Computational notebook: a 63-residue minibinder against methylmalonyl-CoA/ethylmalonyl-CoA epimerase

The target is methylmalonyl-CoA/ethylmalonyl-CoA epimerase from Pseudomonadota; the sequence shown may be one domain of it.

Target sequence: MPTYQYWHHHGAISVPDLEAAIAWYDSVLGFKLERRIRIDAIPADVAFVRNGPLRMEIFQVPEAHPLPDERRIPNQDLKTHGNKHVSFATDDVHALADELRRRGADIVFVADFEWGSNVFLRDNAGNLIEFVQEKPETETRAHL

Starting binder: MKEIIEELLKKYDEESADLLGYAASLKDEIKEKLGVNSELEAKGNDVKLHLDNGEIYKYRRKK

All structures here are computed models, and every stated effect on binding comes from a computed interface score, not from an experiment.

Variant 1. The changes were S25L and A42N, and predicted affinity decreased. S25, on the binder's helix 2, had only grazed the target's I73; L25 packed against it. A42, on the binder's strand 1, had paired backbone to backbone with the target's V110 and D112 and packed on A111. N42 kept the pairing but lost the packing. Polar asparagine probably suits A111 less well than small, nonpolar alanine, though the two changes were not separated. The parent stayed the starting design.

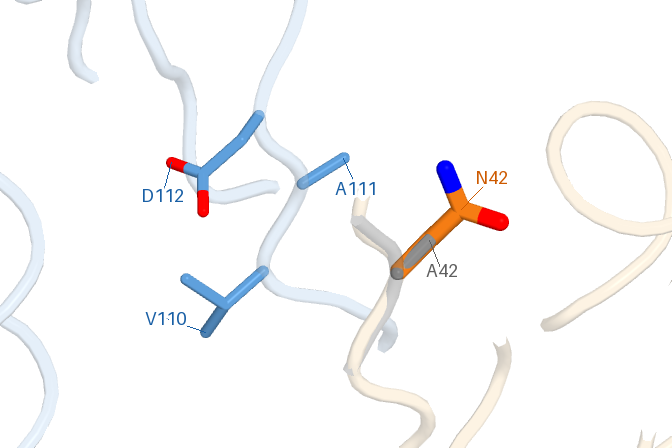
Close-up of A42N beside target residues V110, A111 and D112, with the old side chain gray, the new one orange and the target blue. Dashes in these pictures mark polar contacts in a single prediction; the description keeps to bonds found in a majority of the models.

Variant 2. Y22D and K27R, both on helix 2, made the binder far less likely to bind, by the model. In the parent, Y22 packed on the target's N75 and Q76. K27 formed a salt bridge with D106, hydrogen-bonded to the backbone of I107 and packed on that residue. The variant could not be placed reliably, so its new contacts are unknown. R27 keeps the positive charge; D22 swaps an aromatic ring for a small acid, perhaps the harsher of the two changes. The parent was kept.

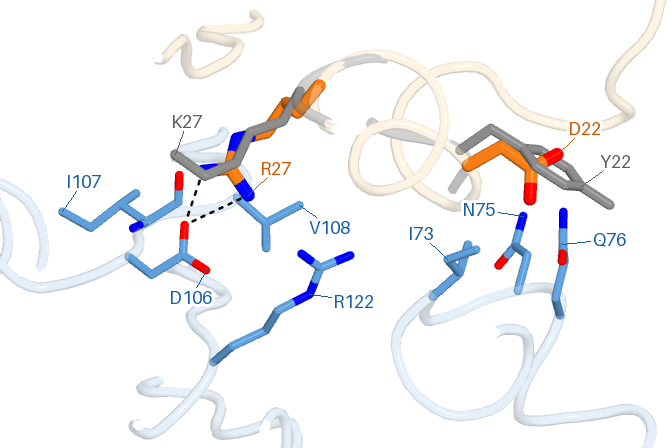
Close-up of Y22D and K27R near target residues N75, Q76, D106 and I107.

Variant 3. With Y22R and L40Q, computed binding went down sharply. Y22 had packed on N75 and Q76 of the target. L40, on strand 1, had shared backbone hydrogen bonds with V108 and V110 while its side chain packed on F109. No trustworthy pose emerged for the variant. Glutamine is polar where leucine had met an aromatic ring, a likely mismatch, but R22 changed at the same time. The parent was unchanged.

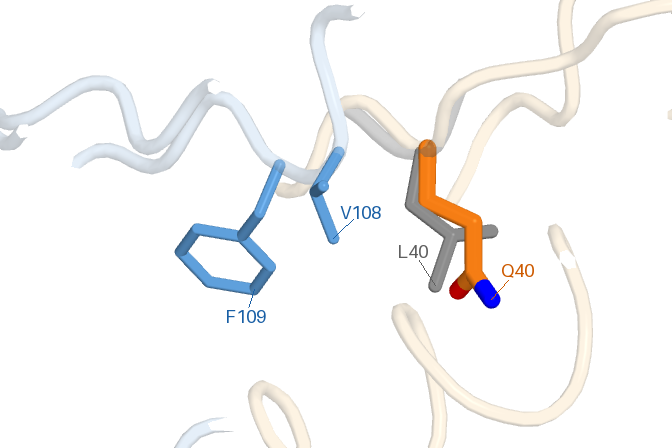
Close-up of L40Q beside target residues V108 and F109.

Variant 4. D28E and A42Y were expected to hurt binding badly. D28, on helix 2, had made a salt bridge with the target's R122, and A42 had packed on A111 beside its backbone bonds to V110 and D112. The model was unsure where the variant sat, leaving the new contacts unreadable. E28 preserves the negative charge, whereas Y42 is much larger than alanine and may crowd the surface at A111. The parent carried on as before.

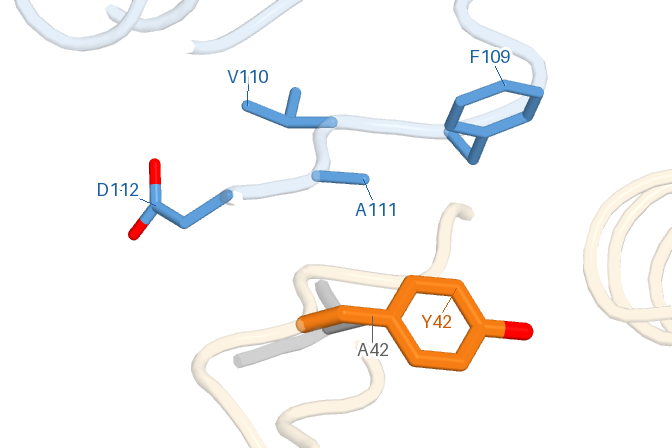
Close-up of A42Y near target residues F109, V110, A111 and D112.

Variant 5. Here helix 2 received L20Y and A23W, and predicted affinity was far lower. L20 had packed on the target's F109 and F113, and A23 on F109. With no dependable pose, the replacements' contacts cannot be described. Both new side chains are bulkier, tryptophan greatly so, and a tight fit against F109 may not have had room for them. The pair does not show which mattered more. The parent remained in place.

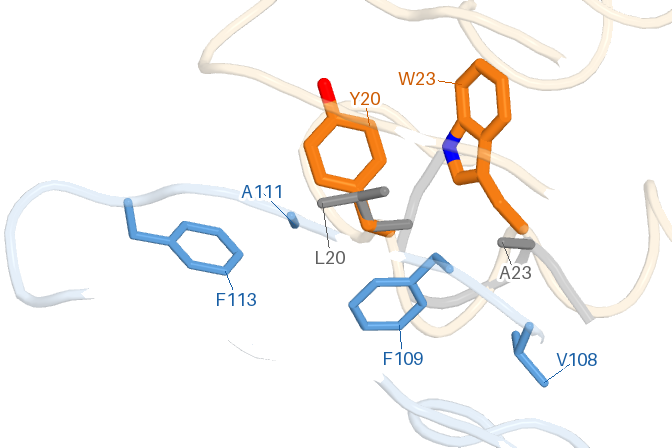
Close-up of L20Y and A23W near target residues V108, F109, A111 and F113.

Variant 6. Y22F and L40V together made the binder far more likely to bind, by the model. F22 lost tyrosine's packing on N75 and Q76 and had no lasting target contact of its own. V40 kept leucine's backbone bonds to V108 and V110 and its packing on F109. Elsewhere, L19 gained packing on F109, and L20 gained P74 and F120 but lost F113. D18's hydrogen bond and G21's backbone bond to N75 also disappeared. The gain may reflect the added nonpolar packing, but it belongs to the pair. This variant became the parent.

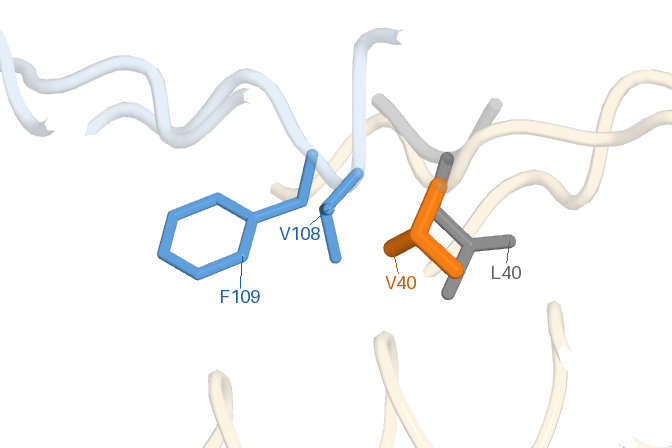
Close-up of L40V beside target residues V108 and F109.

Variant 7. The changes K27I and E39H brought a large drop in computed binding. K27 had bridged to D106, hydrogen-bonded to the backbone of I107 and packed on D106 and V108; I27 kept only the packing on V108. On strand 1, E39 had packed on R101 and I107 and formed a salt bridge with R101. H39 kept the packing without the bridge. Losing two charge pairings at once plausibly explains the result. The parent, with F22 and V40, was retained.

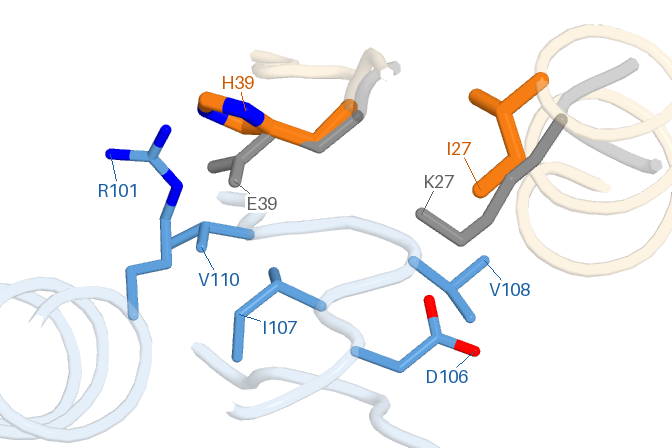
Close-up of K27I and E39H near target residues R101, D106, I107 and V108.

Variant 8. Predicted affinity decreased greatly with A23L and K27M. A23 had packed on V108 and F109, while K27 held its salt bridge to D106 and its bond to the backbone of I107. The variant's position was too uncertain to list new contacts. Methionine has no charge to offer D106, a probable cost, while the larger L23 may also have disturbed the fit. The parent did not change.

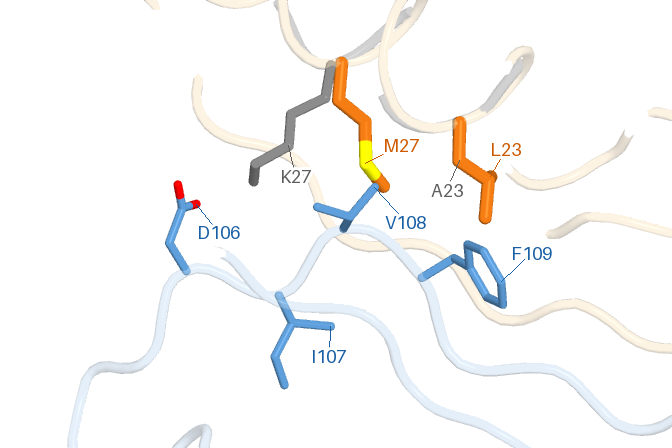
Close-up of A23L and K27M, with the variant laid onto the earlier design's pose, near target residues D106, I107, V108 and F109.

Variant 9. A24W and A42M were expected to hurt binding strongly, even though one of them added contacts. A24, on helix 2, had packed only on P74. W24 packed on P74, V108, R122 and L128, and its side chain hydrogen-bonded to the backbone of R72. M42 kept alanine's backbone bonds and its packing on A111. However, K27 now lay close to R122, and G44 lost its backbone bond to D112. Repulsion between those two positive charges may have outweighed the new packing. The parent was kept.

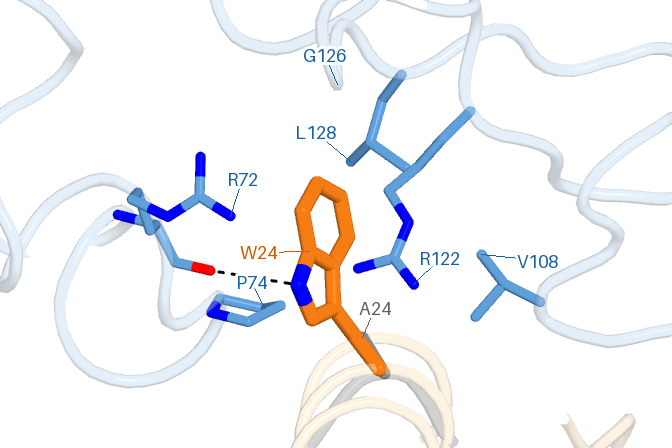
Close-up of A24W among target residues R72, P74, V108, R122 and L128.

Variant 10. L20Y and A23E left the binder much less likely to bind, by the model. L20 had packed on a nonpolar group of target residues, P74, F109, F120 and L128, and A23 on V108 and F109. The new arrangement could not be resolved with confidence. Placing a negative charge at position 23, against nonpolar V108 and F109, is a likely penalty; Y20 may have added to it. The parent stood.

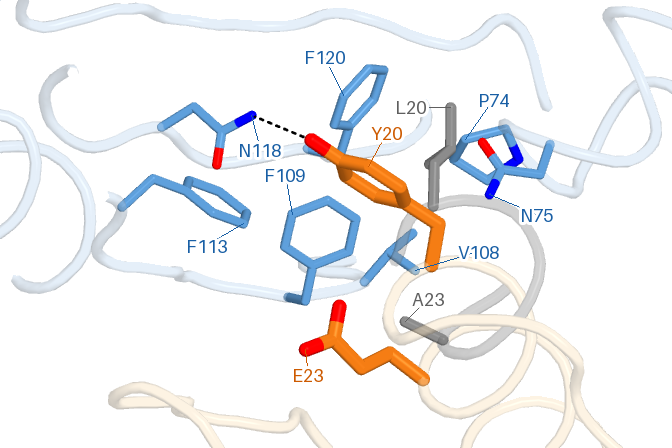
Close-up of L20Y and A23E near target residues P74, V108, F109 and F120.

Variant 11. For A24W with A42N, computed binding again fell steeply. A24 had packed on P74; A42 had packed on A111 and paired through its backbone with V110 and D112. This time the model did not settle on a reliable pose, so W24's contacts are not known. Tryptophan is far larger than alanine, and its size may be poorly tolerated here, but N42 is an equally open suspect. The parent was unchanged.

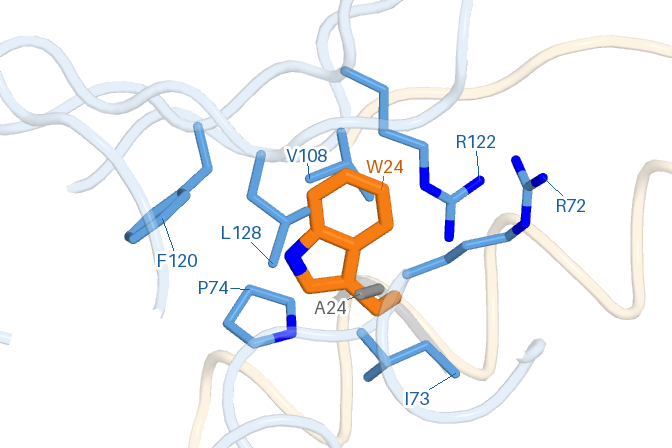
Close-up of A24W near target residues R72, P74, V108, R122 and L128.

Variant 12. A17L and K43R left predicted affinity about level. A17, in the loop before helix 2, had only brushed N75; L17 packed on it and made a hydrogen bond to it through the binder's backbone. K43, at the end of strand 1, had lightly touched D112, and R43 formed a salt bridge with it. The contacts do not explain why these additions brought no net gain. The parent was retained without either change.

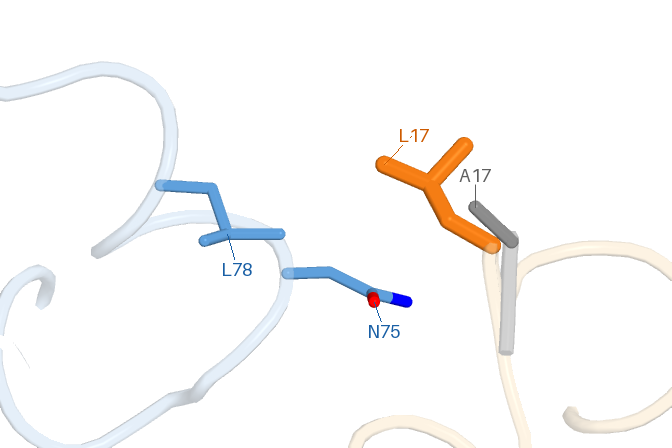
Close-up of A17L near target residues N75 and L78.

Variant 13. With L20D and K43W, predicted affinity was far lower. L20 had packed on P74, F109, F120 and L128, while K43 barely reached D112. No firm pose was available for the variant. A charged aspartate is a poor match for the nonpolar surroundings that L20 had occupied, which probably contributed; W43 also gave up a positive charge near D112. The parent continued.

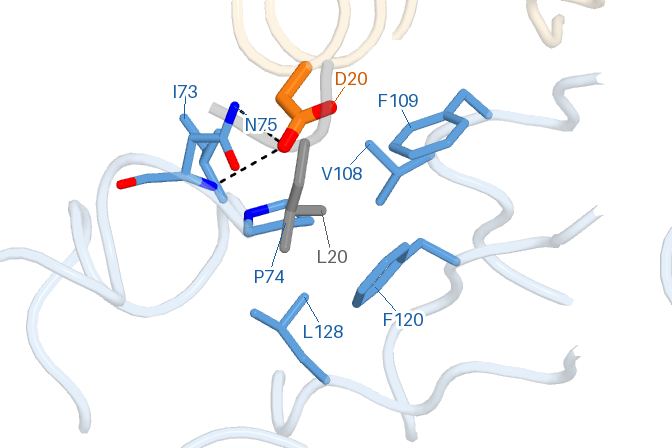
Close-up of L20D near target residues P74, F109, F120 and L128.

Variant 14. I5V and V40L were expected to help, and the improvement was plain. Residue 5, on helix 1, had no lasting target contact before or after. At position 40, leucine kept valine's backbone bonds to V108 and V110 and its packing on F109, so the listed contacts do not explain the gain. Leucine's greater size may help it cover F109, but I5V cannot be ruled out as a contributor. This variant became the parent, restoring the original L40 while keeping F22.

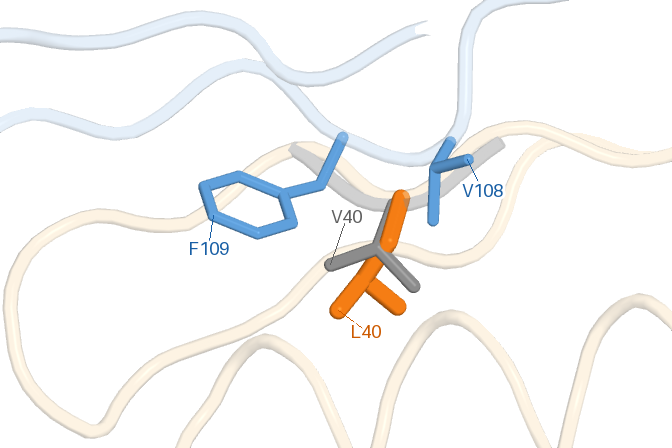
Close-up of V40L beside target residues V108 and F109.

Variant 15. Y12Q and N37Q made the binder less likely to bind, by the model. Y12, on helix 1, had lightly touched N75, and Q12 did the same. N37, in the loop before strand 1, had hydrogen-bonded to D106; Q37 only brushed it. E39 also lost its packing on R101. The lost bond to D106 may account for part of the decline, since glutamine is longer than asparagine despite similar polarity. The parent was kept.

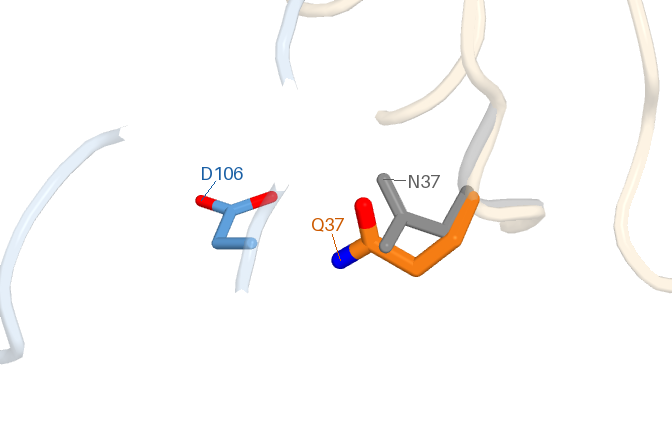
Close-up of N37Q beside target residue D106.

Variant 16. A17L, now paired with D28E, gave a plain increase in predicted affinity. A17 had hardly met N75; L17 hydrogen-bonded to N75 through its backbone and packed on N75, L78 and K79. On helix 2, D28 had formed a salt bridge with R122, and the longer E28 formed one with R72 instead. Wider packing by leucine is a reasonable explanation, with the switched charge pairing a possible partner. The two were not isolated. Both were carried forward in the new parent.

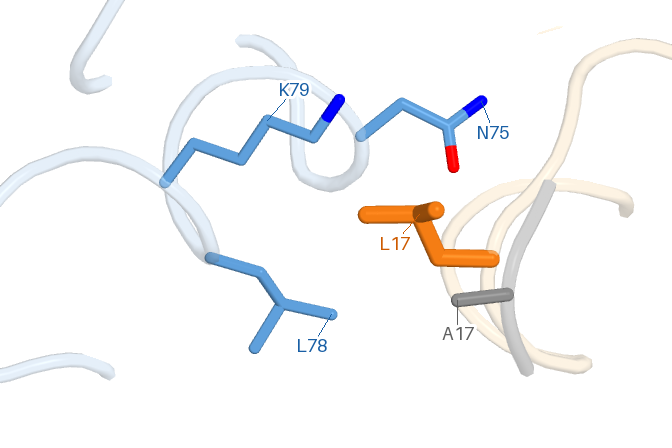
Close-up of A17L near target residues N75, L78 and K79.

Variant 17. S25Y and K27R caused a large fall in computed binding. S25 had hydrogen-bonded to N75; Y25 packed on I73 and N75. R27 retained lysine's salt bridge to D106, its bond to the backbone of I107 and its packing on V108. D18 gained a hydrogen bond to N75, but S16 lost one, and L17 no longer packed on L78 or K79. Tyrosine's bulk may have disturbed the neighboring loop. The parent was unchanged.

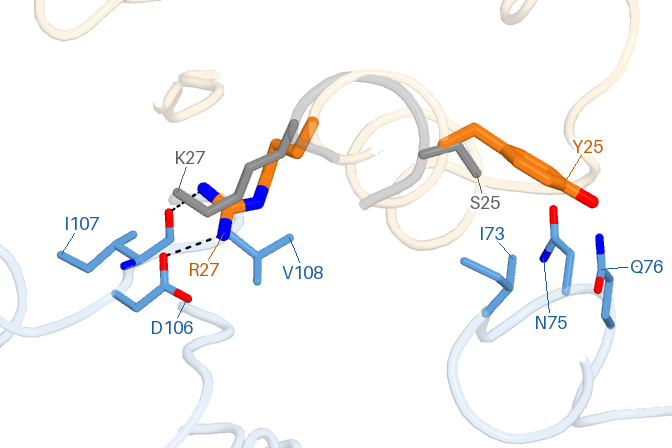
Close-up of S25Y and K27R near target residues I73, N75, D106, I107 and V108.

Variant 18. Predicted affinity dropped heavily for E15H and G21L. H15, at the end of helix 1, touched N75 as slightly as E15 had. G21, on helix 2, had lightly touched P74 and N75, whereas L21 packed on both and on L78. Meanwhile L17 lost its backbone bond to N75 and its packing on N75 and L78. The larger L21 probably displaced L17 rather than adding to it. The parent remained.

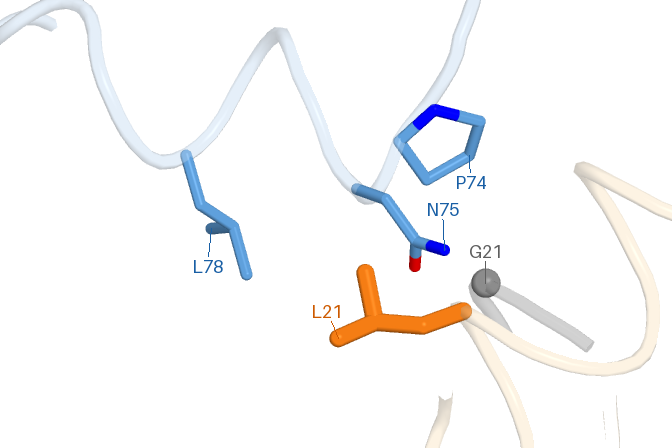
Close-up of G21L near target residues P74, N75 and L78.

Variant 19. A24K and E41Y were expected to hurt binding severely. A24 had packed on P74; K24 packed on P74 and L128 but brought its positive charge near R122. On strand 1, E41 had barely met V110, and Y41 packed on it. S16 lost its hydrogen bond to N75, L17 its packing on K79, and L20 its packing on L128. Charge repulsion at R122 is a likely factor, though Y41 was not tested apart. The parent was kept.

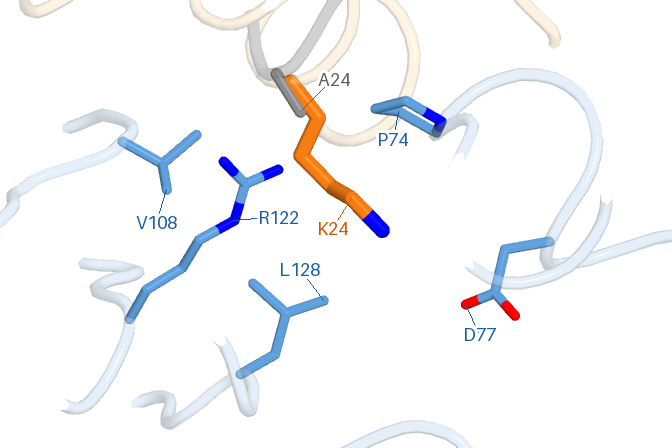
Close-up of A24K near target residues P74, V108, R122 and L128.

The best design overall was variant 16, with predicted affinity far higher than the starting binder's. It differs by I5V, A17L, Y22F and D28E.

Final binder: MKEIVEELLKKYDEESLDLLGFAASLKEEIKEKLGVNSELEAKGNDVKLHLDNGEIYKYRRKK

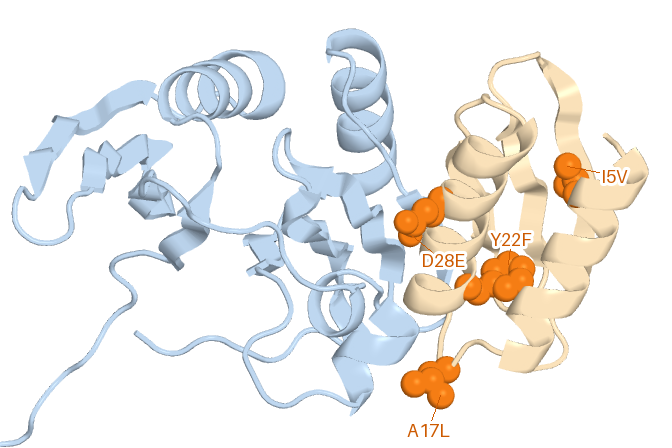
The whole final complex, with the target pale blue, the binder pale orange and the side chains that differ from the start shown as orange spheres.

For this target, the predictions favor a nonpolar helix face, flanked by matched charges and joined to a pairing strand. Leucine at 20 covers P74, F109, F120 and L128; tyrosine and aspartate there accompanied large losses. Positions 23 and 24 favor small alanine, since every larger or charged replacement tried came with a steep decline. Leucine at 17 extends the packing to N75, L78 and K79, but its benefit appeared only alongside D28E.

Lysine at 27 suits D106 and the backbone of I107. Isoleucine and methionine lack its charge, and even arginine did poorly in both pairings. Glutamate at 39 answers R101, and an acid at 28 can pair with R122 or R72. On the strand, leucine at 40 fits F109, while alanine at 42 fits A111; asparagine, tyrosine and methionine at 42 all came with losses. Phenylalanine at 22 is favored despite having no lasting target contact.

What to avoid is bulk at 21, 23 and 24, added positive charge near R122, and polar or charged groups facing F109. New contacts alone are a weak guide, because several variants gained packing while predicted affinity fell. As changes were made in pairs, these single-position lessons remain tentative.